# Fitting a helical minibinder to Listeria Lin0861

A phenylalanine on a loop was the most distinctive residue of this site on Lin0861, a Listeria protein. Both helices of the starting 88-residue minibinder closed around its ring.

Target sequence: MNNYVKVHQPLNVDLRTQKTQTKLYTVLERFYVEDRTFESISIKDLCEQARVSRATFYRHHKEIIQVIEVQILRTMQYFSLEFDQIILTKENIQRLILRTIQKNPLLFQVIFWSRAENIFIDVVSGEILRISLLKEVSFSDSKFMPNCFARMILSLAAEIQQSNKDYTNDQLVELIQEAARFLQK

Starting binder: MSREELEELARLLQRQFKDFYEEAQEFFKSEEEAIERKEEEGGGDEEVEKQKEVLKEYKEAFEAMFELFVKLLSALREKIREEEEEEE

That target residue, Phe139, lay beside a nonpolar helical surface formed by Met145, Phe149, Met152 and Leu156, with charged residues such as Lys90, Glu136 and Glu159 around it. Target residues mentioned here run from Leu88 upward, and all lower numbers belong to the binder.

All structures and outcomes were computed from models of the interface, and none was measured. Each variant was made from, and compared with, the best design so far, called the working design.

## 1. L13H/Y58M

L13H/Y58M was predicted to bind more loosely than the starting design. In the binder, Leu13 on helix 1 had rested against the target's Glu159, and Tyr58 on helix 2 against Phe139, Met145 and Phe149. The variant could not be placed reliably, so its contacts were unknown. Removing a ring from that nonpolar cluster was a plausible cause, but either mutation could have contributed.

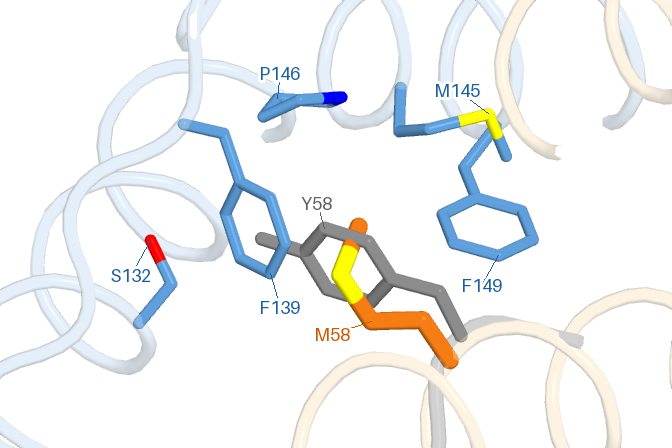
Y58M near target Phe139, Met145 and Phe149, with the old side chain in gray, the new one in orange and target residues in blue. These views use one predicted model apiece and draw its polar contacts as dashes; the text counts only contacts that most of the models share.

## 2. F20T

Against the target, F20T performed about as well in the models as the working design. Phe20, on helix 1, had covered the target's Arg151, Met152 and Ser155, whereas the smaller threonine only grazed Cys148 and Met152. The ring apparently contributed less than its contacts suggested. With no gain, the mutation was not kept.

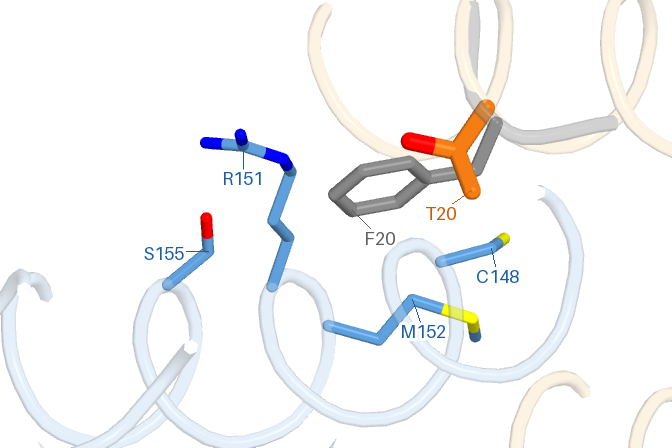
F20T beside target Cys148, Arg151, Met152 and Ser155.

## 3. E67K

Once E67K was in place, the binder was expected to hold the target far more loosely. Glu67, on helix 2, had formed a salt bridge with the target's Lys90, and the variant had no dependable binding position. Reversing the charge probably turned an attraction into a repulsion between lysines.

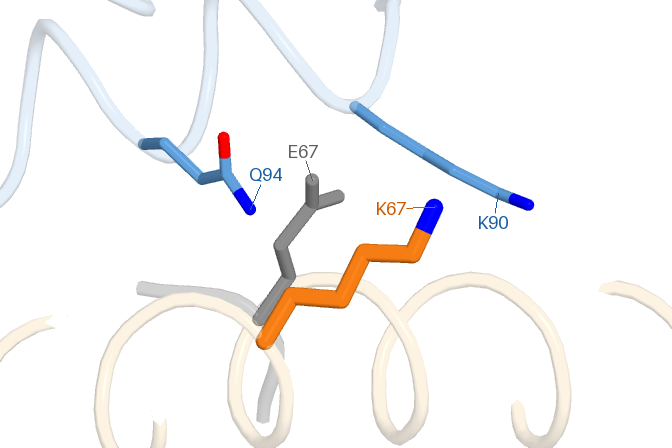
E67K with target Lys90 and Gln94.

## 4. M65F

With M65F, the modelled association seemed to deteriorate. Met65, on helix 2, had reached among the target's Ile97, Phe149, Met152 and Ile153. Phenylalanine retained only Ile97 and Ile153, and a new hydrogen bond from binder Glu67 to target Gln94 did not compensate. A flexible methionine presumably followed this uneven surface better than a rigid ring could.

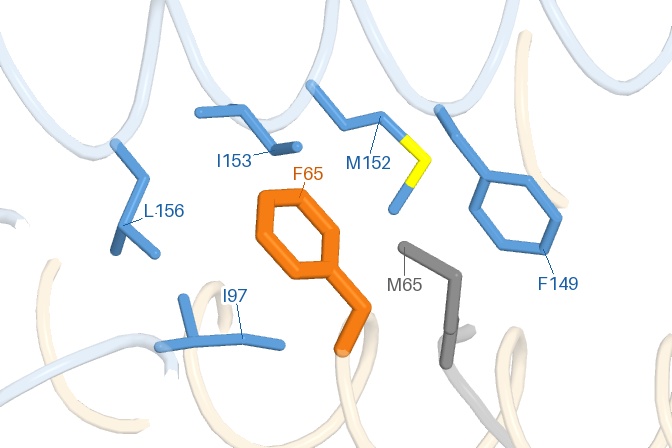
M65F among target Ile97, Phe149, Met152 and Ile153.

## 5. A24W

Predicted affinity after A24W stood far below that of the working design. The methyl group of Ala24, on helix 1, had sat against the target's Met145. With tryptophan there, no convincing complex emerged, most likely because the indole needed more room than this close approach allowed.

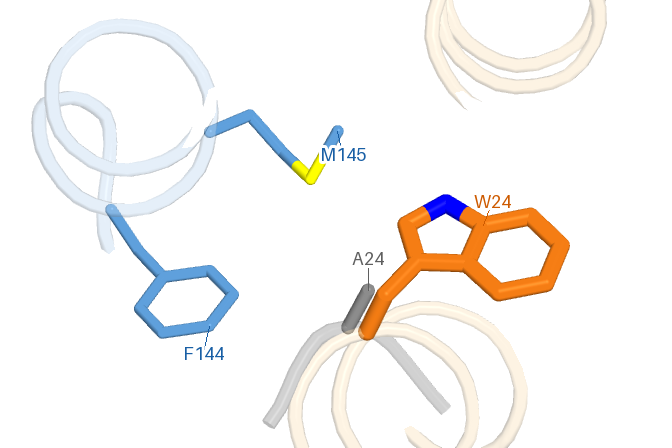
A24W next to target Phe144 and Met145.

## 6. E60D/F62L

With E60D/F62L introduced on helix 2, computed affinity held steady. Glu60 had just brushed the target's Leu88, and the shorter aspartate made no lasting contact. Leucine at 62 kept the phenylalanine's contacts with Phe149 and Met152 but gave up Met145 and Cys148, while binder Ala64 shifted its packing from Ile93 to Gln94. A smaller nonpolar residue seemed adequate at 62, but neither mutation was carried forward.

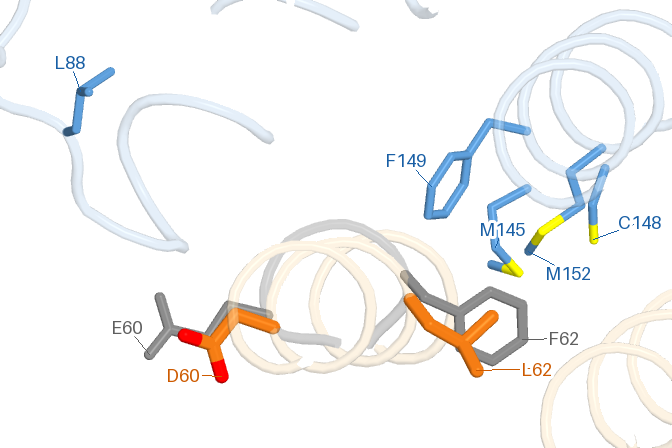
E60D/F62L with target Leu88, Met145, Cys148, Phe149 and Met152.

## 7. M1N/I80W

M1N/I80W was predicted to be on par with the working design. Binder Met1 had touched the target's Gln162, a contact that asparagine lost. Late in helix 2, where Ile80 had no steady partner, tryptophan reached Ser163 and hydrogen-bonded to Tyr167. Binder Phe66 also settled against Met152. These changes may have cancelled or may each have mattered little, and the pair was left behind.

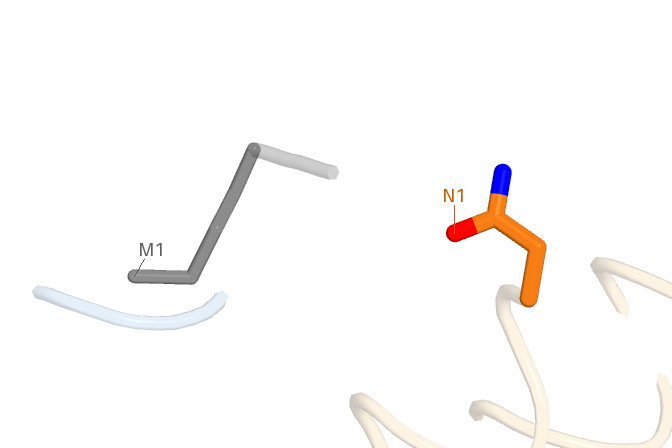
M1N, with the old binder laid onto the new pose and no target residue close enough to draw.

## 8. E23I/K50L

In the models, E23I/K50L performed worse against the target than the working design. Glu23 on helix 1 had leaned on the target's Phe144, and Lys50 on helix 2 had paired with Glu136. Leucine could not form that salt bridge, which may explain the decline, although the variant's placement was uncertain and neither mutation was tested alone.

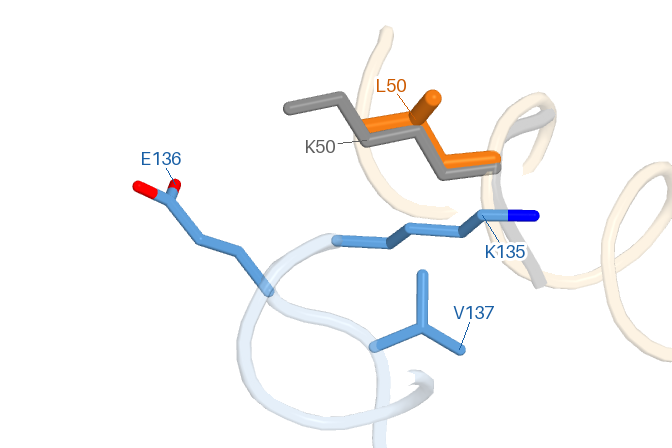
K50L near target Lys135, Glu136 and Val137.

## 9. E67M/L68T

Once it carried E67M/L68T, the binder was predicted to bind far more weakly. Glu67 had paired with the target's Lys90, and neighbouring Leu68 had nestled against Gln94, Ile97 and Leu98. No trustworthy arrangement was found for the variant. Loss of the salt bridge would agree with E67K, but a small polar threonine on that largely nonpolar patch could also have hurt.

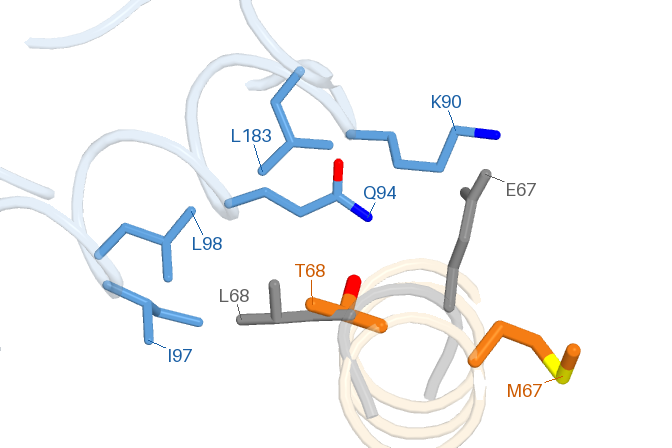
E67M/L68T laid onto the earlier design's pose, near target Lys90, Gln94, Ile97 and Leu98.

## 10. F66L

With F66L, the computed association seemed to hold. Phe66, on helix 2, had only skimmed the target's Met152. Leucine packed against it, and binder Glu67 gained a hydrogen bond to Gln94, yet these contacts brought no evident benefit. The starting sequence remained the working design.

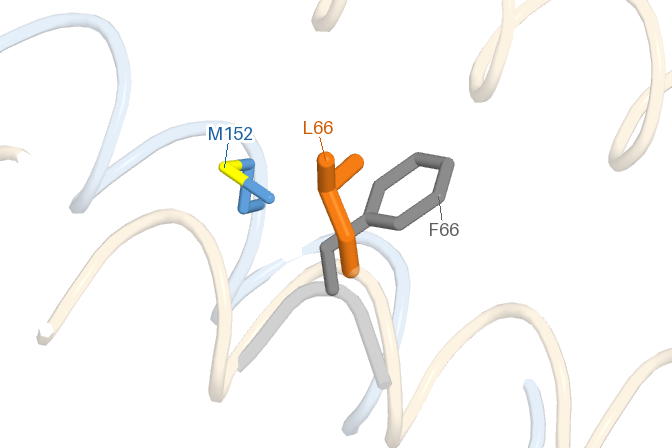
F66L beside target Met152.

## 11. L13A/E31D

Expected affinity after L13A/E31D lay far below that of the working design. On helix 1, Leu13 had contacted the target's Glu159, while Glu31 had lain against Phe139 and hydrogen-bonded to the backbone and side chain of Ser140. Both mutations shortened a side chain, and the variant could not be positioned with confidence. Aspartate may have fallen short of the loop, though its effect could not be separated from the alanine's.

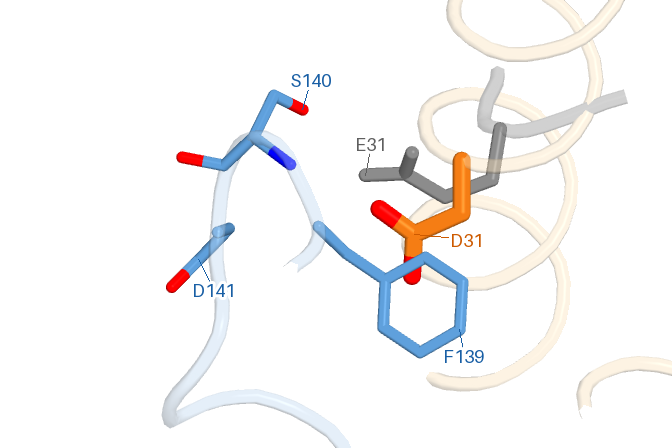
E31D laid onto the earlier design's pose, beside target Phe139, Ser140 and Asp141.

## 12. E60I

With E60I introduced, predicted affinity rose, and this variant became the working design. Where glutamate had scarcely reached the target's Leu88, isoleucine packed against it. Binder Glu57 also came to rest on Leu88, and Glu63 on Lys90. A branched hydrocarbon probably suited the leucine better than a carboxylate did, consistent with aspartate finding no partner here earlier.

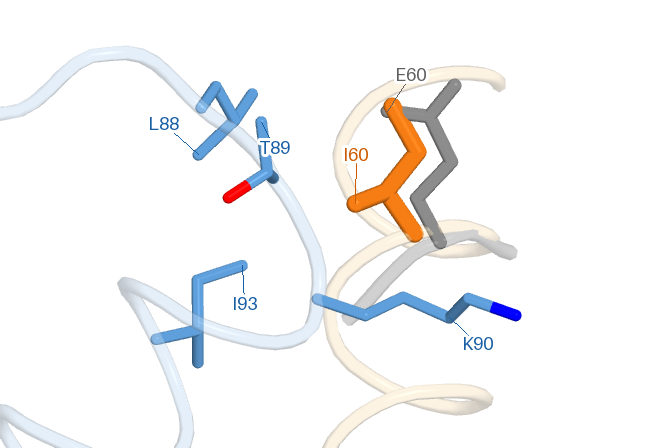
E60I with target Leu88, Thr89, Lys90 and Ile93.

## 13. E31V

E31V was predicted to be a far looser binder than the working design. Valine still touched the target's Phe139 but lost the glutamate's hydrogen bonds to Ser140. Nearby, binder Phe27 lost Phe139, Gln51 its bond to the Ser138 backbone, and Val54 its contact with Lys135, although Tyr58 gained packing and a hydrogen bond with Ser132. Together with the aspartate variant, this suggested that the loop needed a hydrogen-bond acceptor with glutamate's reach.

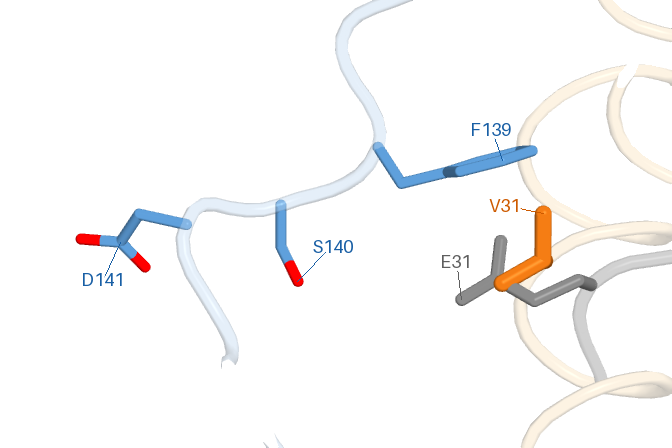
E31V beside target Phe139, Ser140 and Asp141.

## 14. L9R

Against the target, L9R performed far better in the models, and it joined E60I in the working design. Leu9, early in helix 1, had been lying against the target's Glu159 and Ile160. Arginine formed a salt bridge with Glu159 and packed along Gln162, so the gain plausibly came from giving an acidic residue a complementary partner.

The wider interface shifted too. Binder Met65 gained contacts with Ile97 and Leu156, and Leu68 with Leu156, while Leu12 left Glu159, Phe62 left Met145, and Gln16 lost its hydrogen bond to Ser155.

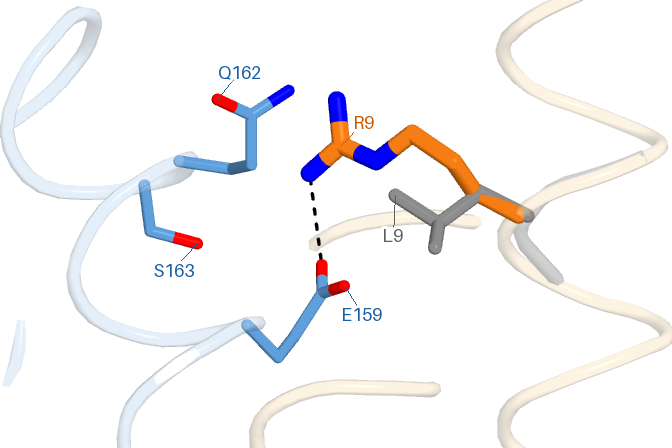
L9R near target Glu159, Gln162 and Ser163, with the old binder laid onto the new pose.

## 15. Y58K

Once Y58K was made, the binder was expected to grip the target far less tightly. Tyr58 had sat among the target's Phe139, Met145 and Phe149, and the lysine variant yielded no reliable complex. Burying a charge there was probably costly. Since the variant with methionine at 58 had also declined, the ring itself may have mattered.

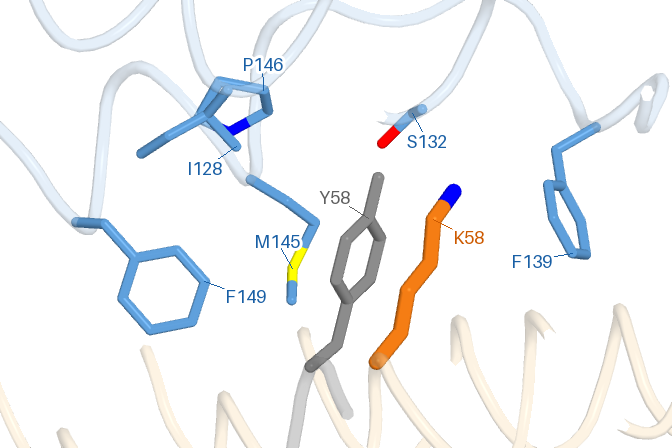
Y58K among target Ser132, Phe139, Met145 and Phe149.

## 16. Q51E

With Q51E, the modelled association appeared about unchanged, and the mutation was not retained. Gln51, on helix 2, had touched the target's Val137 and hydrogen-bonded to the Ser138 backbone, whereas glutamate only brushed Val137 and Phe139. Elsewhere, binder Gln16 regained its bond to Ser155 and Phe17 met Met152 and Leu156, as Phe69 withdrew from those residues. The backbone bond was apparently either dispensable or compensated.

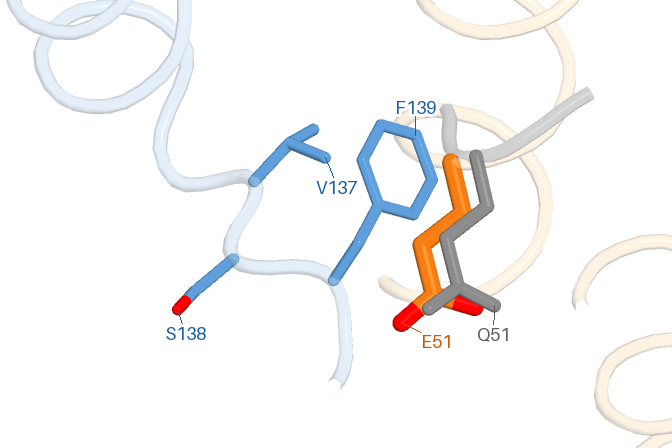
Q51E alongside target Val137, Ser138 and Phe139.

## 17. F27W/L68I

Predicted affinity after F27W/L68I stood above that of the working design, and both mutations were kept. On helix 1, Trp27 preserved the phenylalanine's packing against the target's Phe139, Phe144 and Met145 and added a hydrogen bond to the Asp141 backbone. Ile68 touched Gln94 and Leu156, as leucine had.

Binder Gln16 gained its bond to Ser155 and Phe17 reached Met152 and Leu156, while Val54 lost Lys135, Tyr58 lost Phe139 and Ile60 lost Leu88. The indole's hydrogen bond was an attractive explanation, but no variant isolated it.

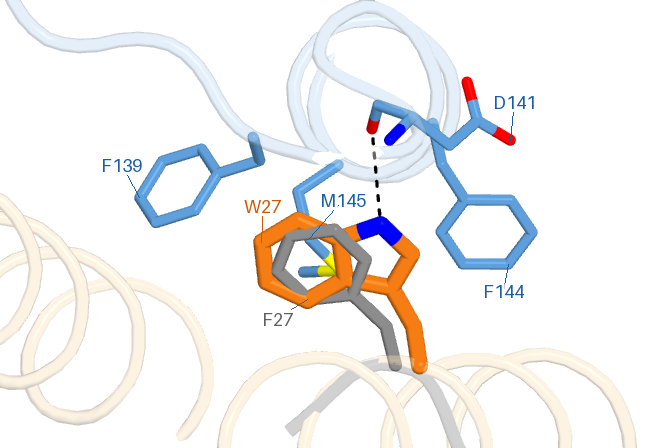
F27W with target Phe139, Asp141, Phe144 and Met145.

## The final design and what the target favored

The best design carried L9R/F27W/E60I/L68I. It was predicted to bind far better than the start, with a confidently modelled interface.

Final binder: MSREELEERARLLQRQFKDFYEEAQEWFKSEEEAIERKEEEGGGDEEVEKQKEVLKEYKIAFEAMFEIFVKLLSALREKIREEEEEEE

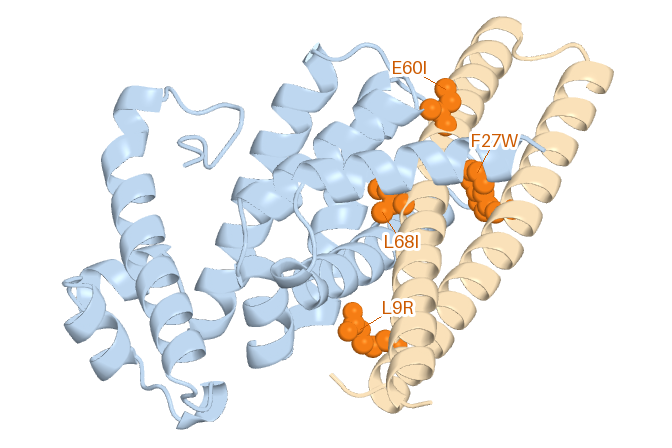
The final complex, with the target in pale blue, the binder in pale orange and the side chains that differ from the start as orange spheres.

The predictions favored a closely fitted nonpolar center: a small alanine at binder position 24 against the target's Met145, an aromatic tyrosine at 58 against Met145 and Phe149, and a flexible methionine at 65 among Ile97, Phe149 and Met152. Around it they favored specific polar partners, namely glutamate at 31 for the Ser140 loop, glutamate at 67 for Lys90, and arginine at 9 for Glu159. Isoleucine suited position 60, where it ended against Thr89 and Lys90, and Trp27 and Ile68 were favored as a pair.

Positions 20, 51, 62 and 66 tolerated the replacements tried. The changes to avoid, by these predictions, were bulk at 24, a rigid ring at 65, a positive charge at 58 or 67, and a side chain at 31 unable to hydrogen-bond to the target's loop.